The target was a YlxR domain-containing protein from unclassified Chloroflexota.

Target sequence: MKHIPQRTCIACREVKPKRQLIRVVYSSATRIAEVDRSGRKPGRGAYLCSASSCWGKRLSKNRLEHVLRGRIGNENWADIVRSGAELTANVEERSLEVGDLE

Starting nanobody, numbered sequentially along the chain: EVQLQASGGGFVQPGGSLRLSCAASGSLSSFFAVGWFRQAPGKEREFVSAINLLYDDASYYADSVKGRFTISRDNSKNTVYLQMNSLRAEDTATYYCAPAGFNFKASSVKYWGQGTQVTVSS

Here is the predicted structure of the unmutated complex.
């Protein structure tokens, strides 16, 4: 039996396999959140799509803090948004203008 | 901004092999995933293979290339490779590499770089 863990993107709220999402991990010890480049760092995680639209206006600092159950500083927030923008540059989840599906 | 450039195309006989390179202008860690796509004359651009660079052990293949193509990366050279073995005439296409999202669809790519031509012919 193959089971692929699923998570909900905190920005668009779609459910997707965990490996298709970018994890942001929070350490209560340091009060720092970061993109988890291994997927295995200890701490509470939030998940977002690998598409630029979920790292833009759909993502709010308050929503991320709520999911992580911790406050993050403004510079830490800016670093997270920058990392997500880099990882999703040139990728768009919704392809309405090109009409392609699947 | 980190960019991707495909290279390594050429002419090859059926059954032959070729390795394509997708060189990044910076660190591969800037990408969630990198994918190879191809476009044959008169056809839509289609997915070939992808590698998840964030979690580094997940590789994906279109059914038509499984068992024949292998995707890999070399972080020290900031390059993703596509090893193409047992090539067939239907593999003839322009091959492109691009950042890929979770669904590996060509329609999710905002901007395309130049491709590299692969021609399989006797």
């Amino acid at each position: 039996m193959k089971h692929i863990p699923q998570r909900t993107c905190i920005a668009c709220r779609e459910v997707k396999p965990k490996r298709q999402l970018i994890r942001v991990v929070y350490s209560s010890a340091t009060r720092i959140a970061e993109v988890d480049r291994s997927g295995r760092k200890p701490g509470r995680g939030a998940y977002l799509c690998s598409a630029s639209s979920c790292w833009g206006k759909r993502l709010s600092k308050n929503r991320l803090e709520h999911v992580l159950r911790g406050r993050i500083g403004n510079e830490n927030w800016a670093d997270i948004v920058r990392s997500g923008a880099e990882l999703t540059a040139n990728v768009e989840e919704r392809s309405l203008e090109v009409g392609d599906l699947e | 901004e980190v960019q991707l450039q495909a290279s390594g195309g050429g002419f090859v006989q059926p059954g032959g092999s070729l390795r394509l390179s997708c060189a990044a202008s910076g660190s591969l860690s800037s990408f969630f995933a990198v994918g190879w796509f191809r476009q044959a004359p008169g056809k839509e651009r289609e997915f070939v293979s992808a590698i998840n660079l964030l979690y580094d052990d997940a590789s994906y293949y279109a059914d038509s290339v499984k068992g024949r193509f292998t995707i890999s990366r070399d972080n020290s050279k900031n390059t993703v490779y596509l090893q193409m073995n047992s090539l067939r005439a239907e593999d003839t296409a322009t091959y492109y590499c691009a950042p890929a999202g979770f669904n590996f669809k060509a329609s999710s790519v905002k901007y395309w770089g130049q491709g590299t031509q692969v021609t399989v012919s006797s």

All structures and binding outcomes here were computed rather than measured.

## Candidate 1: position 107

Ser107Val was expected to weaken the complex. The binder's Ser107, in CDR3, had no stable target contact, yet with valine the nanobody could not be docked reliably. The contacts did not explain this, and the starting design remained the parent sequence.

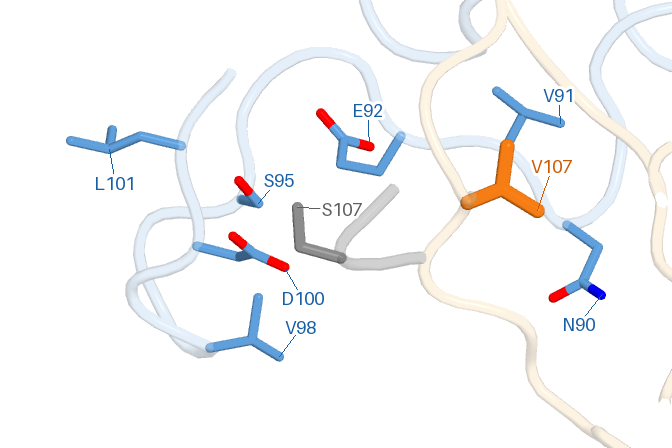
Ser107Val overlaid on the parent's pose near target Asn90, Val91 and Glu92, with the old side chain gray, the new one orange and target residues blue. Here and below, any dashes link polar atoms that lie close in one sampled model; only those that persist from model to model count as bonds in the text.

## Candidate 2: positions 32 and 111

The Phe32Tyr/Tyr111Gly variant was seemingly a weaker binder when modelled, and was dropped. In CDR1, Phe32 had rested against target Gln20, Ile22 and Ser50; in CDR3, Tyr111 had touched target Asn90 and hydrogen-bonded to it through its own backbone. The variant had no dependable pose. Either the added hydroxyl or the lost ring could have been responsible.

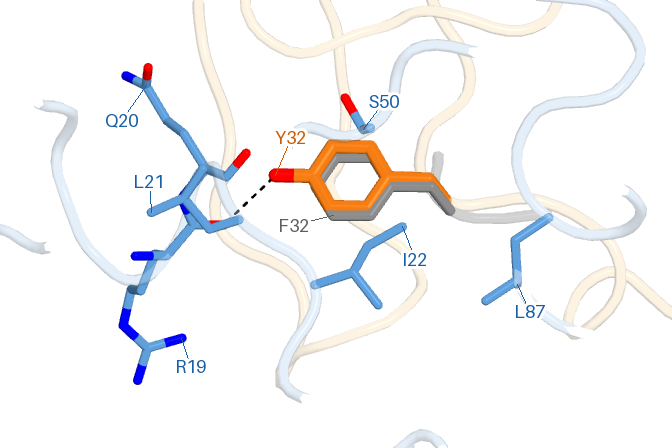
Phe32Tyr beside target Gln20, Ile22 and Ser50.

## Candidate 3: positions 54 and 108

Grafting Leu54Phe/Ser108Tyr onto the parent sequence improved its predicted grip. In CDR2, Leu54 had touched target Ile22 and Arg37; the larger phenylalanine also reached Val35, Asp36 and Leu87, plausibly filling a partly hydrophobic patch. In CDR3, Tyr108 kept the backbone-to-backbone hydrogen bond with target Glu92 and lay against Glu92 and Glu93, though serine's other bond to Glu92 was lost. Neither swap could take sole credit, and both were carried forward.

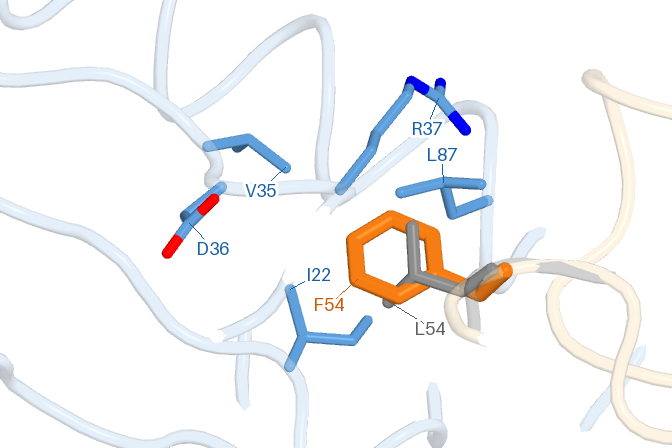
Leu54Phe among target Ile22, Val35, Asp36, Arg37 and Leu87.

## Candidate 4: positions 109 and 110

Val109Thr/Lys110Leu was expected to weaken the complex greatly, and was rejected. In CDR3, Val109 had only grazed target Asn90, whereas Lys110 had hydrogen-bonded to target Ser52, Ala89 and Asn90 and formed a salt bridge with Glu92. No reliable pose emerged. Leucine lacks lysine's charged amine, which offered a likely explanation, although threonine may have contributed.

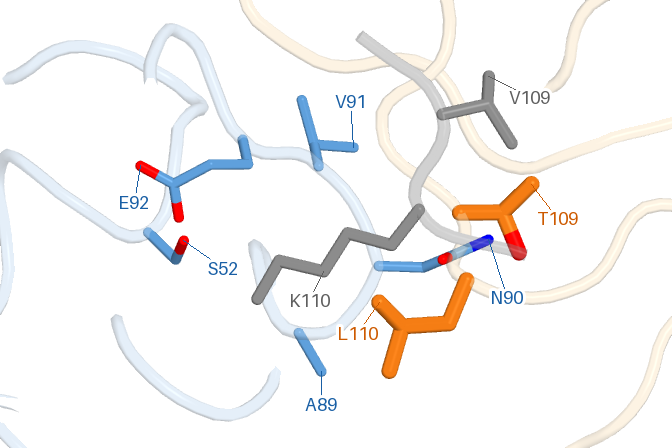
Val109Thr/Lys110Leu overlaid on the parent's pose near target Ser52, Ala89, Asn90 and Glu92.

## Candidate 5: positions 56 and 108

Modelled with the target, Asp56Glu/Tyr108Arg appeared to bind more weakly, so the parent sequence stayed. Asp56 in CDR2 had formed a salt bridge with target Arg19; the longer glutamate held no lasting contact despite its identical charge. Arg108 retained tyrosine's contacts, reached target Arg94 and hydrogen-bonded to the Glu93 backbone. Those gains may have been outweighed by the lost bridge or by charge repulsion from Arg94.

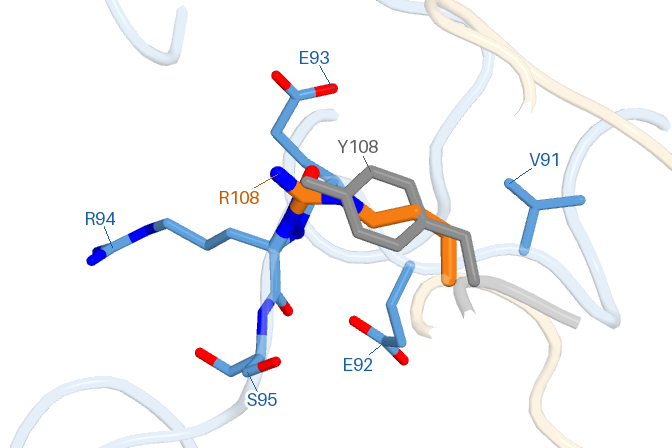
Tyr108Arg beside target Glu92, Glu93 and Arg94.

## Candidate 6: positions 30 and 32

Adding Ser30Gly/Phe32Tyr sharply loosened the predicted grip, and neither was kept. Ser30 in CDR1 had brushed target Glu86 and Leu87, while Phe32 had nestled against target Gln20, Leu21, Ile22 and Ser50. Tyr32 again coincided with an uncertain pose, suggesting that this site favored phenylalanine, though glycine could also have made the loop too flexible.

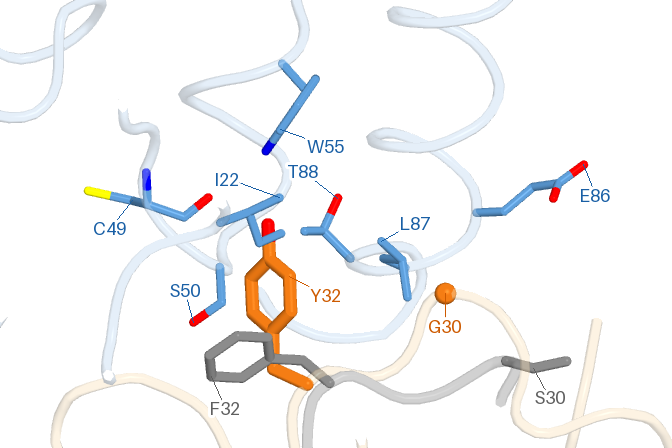
Ser30Gly/Phe32Tyr overlaid on the parent's pose near target Ile22, Ser50, Glu86 and Leu87.

## Candidate 7: position 109

Val109Ile was expected to strengthen the complex, and it joined the parent sequence. Isoleucine, like valine, only skimmed target Asn90, but the binder's Pro99 gained a backbone hydrogen bond to that residue. The extra carbon may have helped indirectly by settling CDR3.

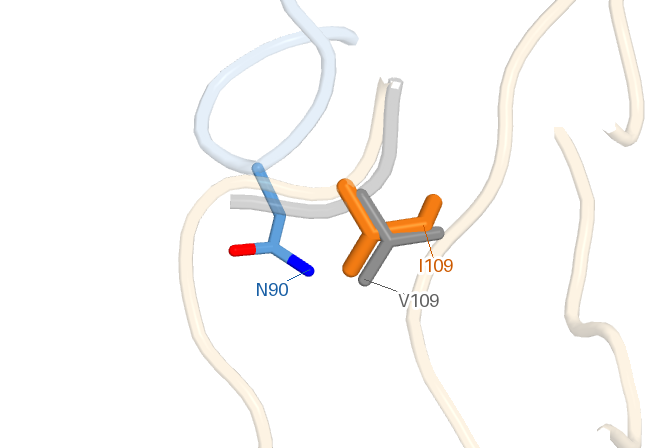
Val109Ile near target Asn90.

## Candidate 8: position 99

The Pro99Ile variant looked like a much weaker binder in the model and was discarded. Pro99 in CDR3 had sat against target Asn90 and made the backbone hydrogen bond; with isoleucine, the binder's placement became uncertain. Proline's ring restricts the backbone, so it probably held the loop in a suitable shape.

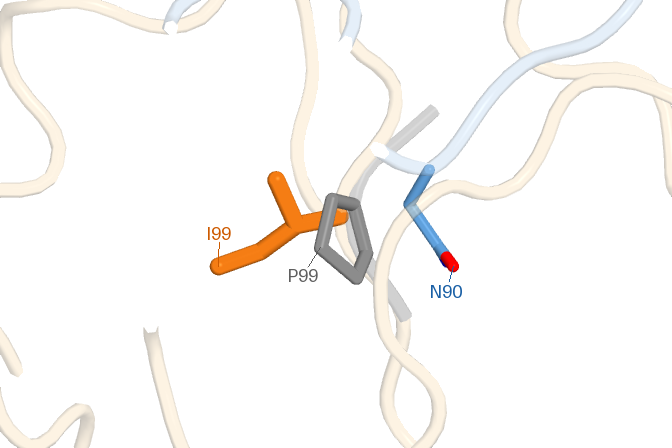
Pro99Ile overlaid on the parent's pose near target Asn90.

## Candidate 9: positions 30 and 99

Grafting on Ser30Tyr/Pro99Leu greatly loosened the predicted grip, and the parent sequence stood. Neither Ser30's light touch on target Glu86 and Leu87 nor Pro99's hold on Asn90 could be followed into a trustworthy pose. Losing proline might have been enough, although a bulky tyrosine could also have crowded the target helix.

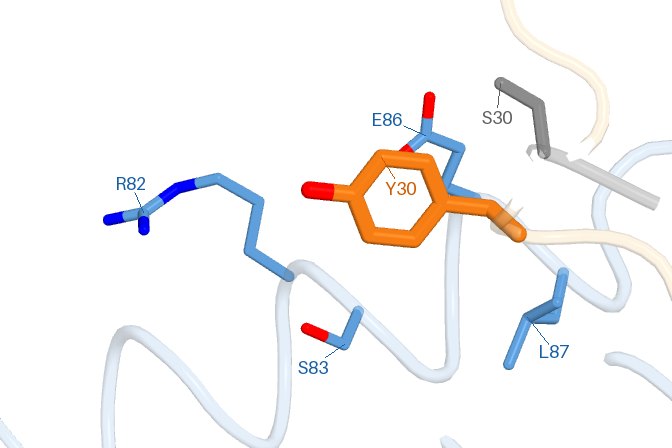
Ser30Tyr overlaid on the parent's pose near target Glu86 and Leu87.

## Candidate 10: positions 31 and 55

Phe31Leu/Tyr55Ile was expected to weaken the complex severely, and was set aside. In CDR1, either residue at 31 merely grazed target Leu87. In CDR2, Tyr55 had lain against target Arg19, Arg37 and Ser38 and hydrogen-bonded to the backbones of Leu21 and Arg23. Isoleucine, shorter and without a hydroxyl, made only faint contacts, and the binder's Phe54 lost touch with target Asp36. The missing tyrosine was the likelier cause.

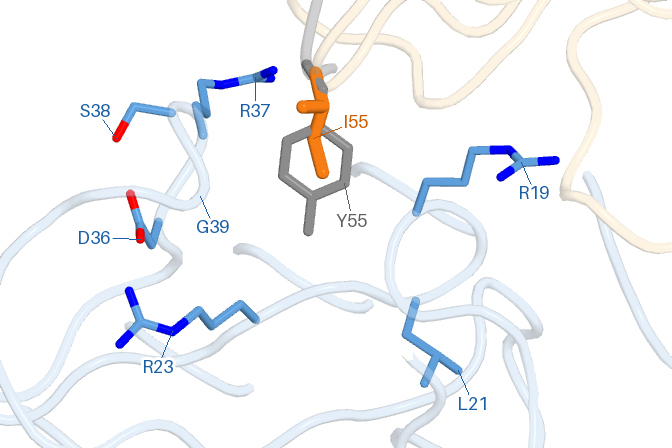
Tyr55Ile among target Arg19, Leu21, Arg23, Arg37 and Ser38.

## Candidate 11: positions 29 and 57

The modelled Ser29Asp/Asp57Gly variant was seemingly a far stronger binder and became the parent sequence. In CDR1, Asp29 kept serine's backbone hydrogen bond to target Arg37 and added side-chain contact and a salt bridge. Position 57 in CDR2 had no lasting contact before or after.

Nearby, the binder's Leu53 and Tyr55 gained backbone hydrogen bonds to Arg37, and Tyr55 traded its bond to target Arg23 for one to Lys18. Charge pairing and a glycine-assisted adjustment of CDR2 were both plausible contributors.

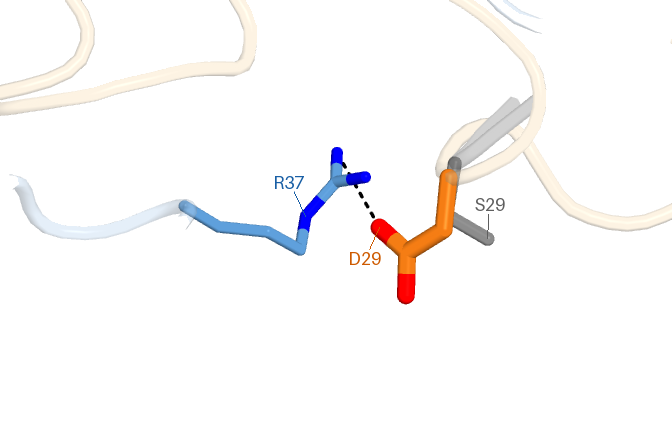
Ser29Asp beside target Arg37.

## Candidate 12: positions 103 and 108

Introducing Asn103Pro/Tyr108Ser improved the predicted grip, and both swaps were kept. Asn103 in CDR3 had touched and hydrogen-bonded to target Glu93, which proline only brushed. The restored Ser108 gave up tyrosine's contacts with target Glu92 and Glu93 but retained the backbone bond to Glu92. Contacts alone did not explain the gain; proline may have stiffened the loop favorably.

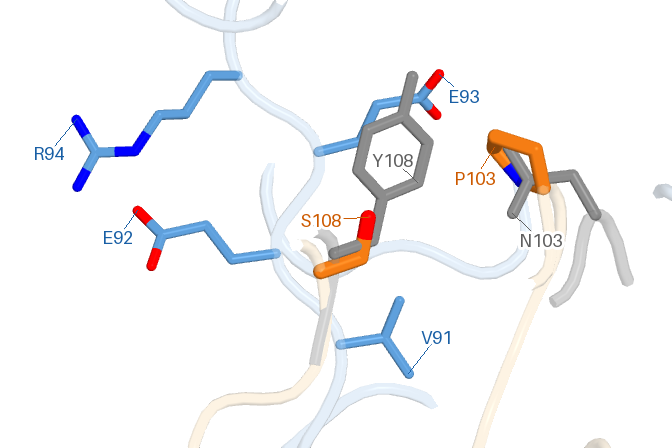
Asn103Pro/Tyr108Ser near target Glu92 and Glu93.

## Candidate 13: positions 99 and 108

Pro99Gln/Ser108Leu was expected to weaken the complex, and was not adopted. Gln99 preserved proline's contacts with target Asn90 and added hydrogen bonds to the Glu86 and Leu87 backbones. Leu108 kept its backbone bond and leaned against target Glu92, while the binder's Tyr55 shifted from target Lys18 toward Arg23 and Arg37. The added contacts may not have compensated for proline's rigidity.

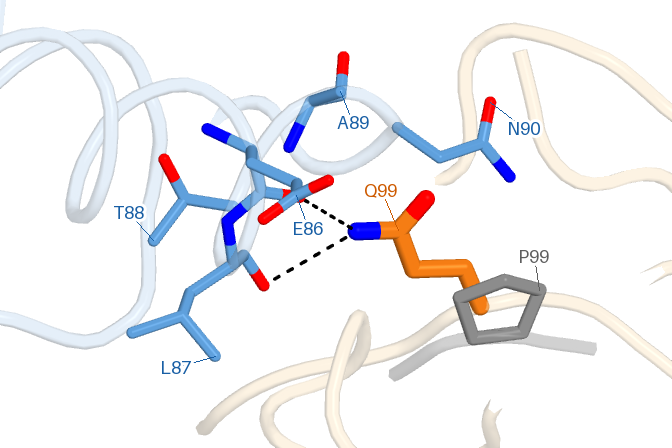
Pro99Gln near target Glu86, Leu87 and Asn90.

## Candidate 14: positions 32 and 99

In the modelled complex, Phe32Leu/Pro99Leu appeared a far weaker binder and was dropped. Leu32 kept target Ile22 and Ser50 and reached Leu87, but lost Gln20 and Leu21. Leu99 still touched target Asn90, yet backbone hydrogen bonds to it vanished at binder positions 99, 110 and 111. This suggested that CDR3 had slipped, though the two swaps' effects could not be separated.

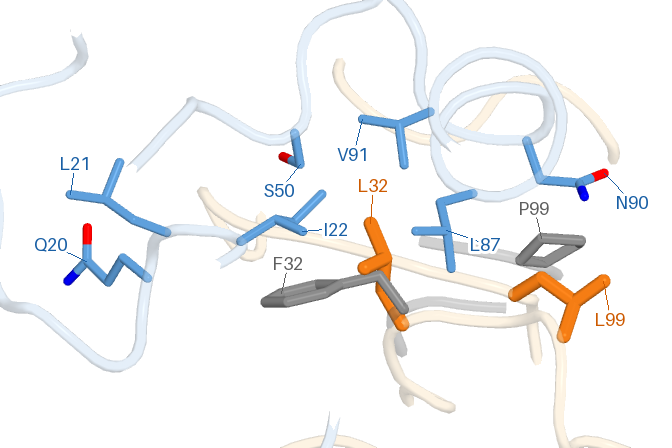
Phe32Leu/Pro99Leu near target Gln20, Leu21, Ile22, Ser50, Leu87 and Asn90.

## Candidate 15: position 103

Grafting Pro103Ala onto the parent sequence loosened its predicted grip, so proline stayed. Alanine lost only a faint touch on target Glu93. This single swap supported the inference that proline mattered mainly for loop shape.

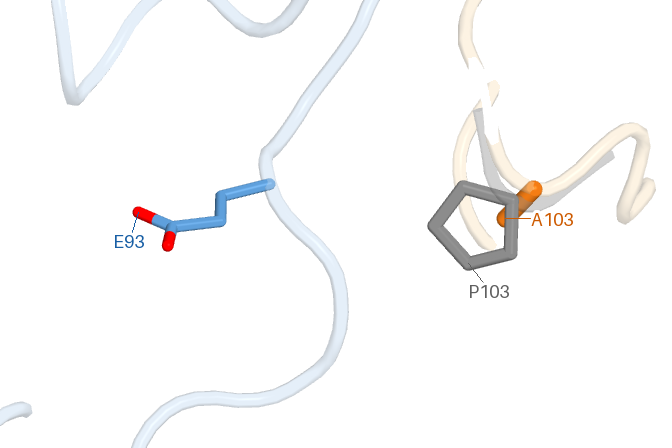
Pro103Ala near target Glu93.

## Candidate 16: positions 102 and 103

Phe102Asn/Pro103Thr was expected to weaken the complex, and was rejected. In CDR3, Asn102 retained phenylalanine's contact with target Gln20 but lost the backbone hydrogen bond to Ser50, while Thr103 no longer reached Glu93. Removing either the aromatic ring or proline's constraint could have unsettled the loop.

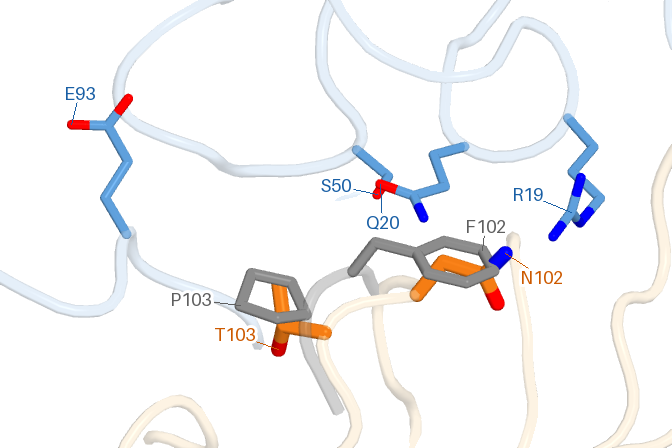
Phe102Asn/Pro103Thr near target Gln20, Ser50 and Glu93.

## Candidate 17: positions 108 and 111

The Ser108Asn/Tyr111Asp variant seemed about the same as a binder when modelled, so the parent sequence was retained. Asn108 added contact with target Glu92, while Asp111 lost tyrosine's side-chain contact with target Asn90. Both kept their backbone hydrogen bonds, which may have mattered more than their side chains, although opposing effects could have cancelled.

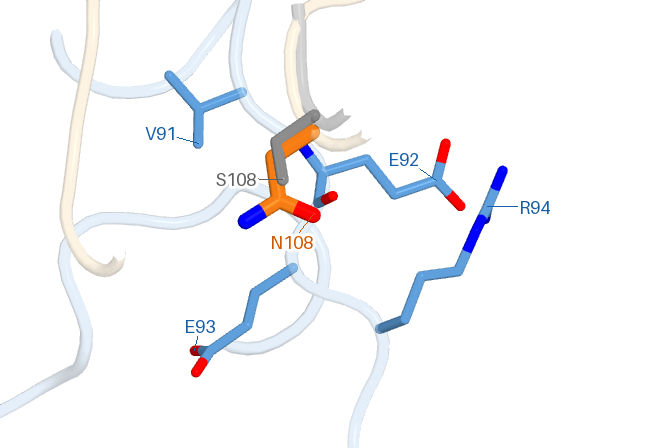
Ser108Asn near target Glu92 and Glu93.

## Candidate 18: positions 103 and 108

Adding Pro103Leu/Ser108Lys greatly loosened the predicted grip, and neither was kept. Leu103 lost proline's light touch on target Glu93. Lys108 preserved the backbone bond to target Glu92 but formed no salt bridge, and the binder's Phe32 lost contact with target Leu21. Removing proline probably contributed, but these small changes did not explain the size of the decline.

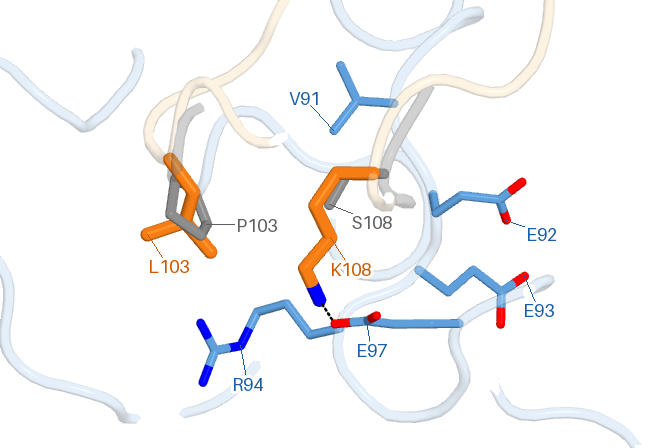
Pro103Leu/Ser108Lys near target Glu92, Glu93 and Arg94.

## The resulting design

Candidate 12 was the best overall, carrying Ser29Asp/Leu54Phe/Asp57Gly/Asn103Pro/Val109Ile relative to the start. It was predicted to bind far better than the starting nanobody, with a confidently modelled interface.

Final sequence: EVQLQASGGGFVQPGGSLRLSCAASGSLDSFFAVGWFRQAPGKEREFVSAINLFYDGASYYADSVKGRFTISRDNSKNTVYLQMNSLRAEDTATYYCAPAGFPFKASSIKYWGQGTQVTVSS

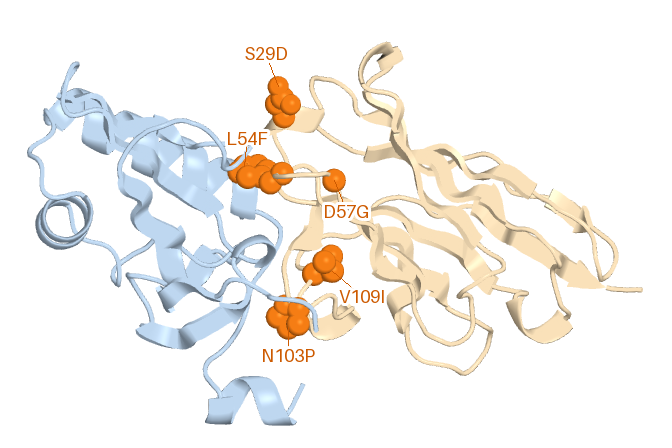
The whole final complex, with the target pale blue, the binder pale orange and side chains that differ from the start as orange spheres.

## What the target wanted

Around target Arg19 to Ile22 and Val35 to Gly39, the predictions favored aromatic side chains on the binder: Phe32 against Ile22 and its neighbors, Phe54 against Val35, Arg37 and Leu87, and Tyr55 for both surface contact and hydrogen bonds to the target backbone. They also favored the acidic Asp29 opposite target Arg37, accompanied by Gly57. These preferences all came from paired swaps, so individual contributions remained uncertain.

Along target Asn90 to Glu92, the predictions favored a CDR3 shaped to make backbone hydrogen bonds through binder positions 99, 108, 110 and 111. Single swaps supported the rigid Pro99 and Pro103, the hydrophobic Ile109 and serine over valine at 107. Paired swaps suggested keeping Lys110 beside target Glu92 and Phe102 beside target Gln20.

The changes to avoid, by these predictions, were replacing either proline, altering Phe32, shrinking Tyr55 or removing the charge of Lys110. Basic residues at 108 appeared only in weaker-scoring pairs despite the nearby target glutamates, and extra contacts alone did not ensure stronger predicted binding.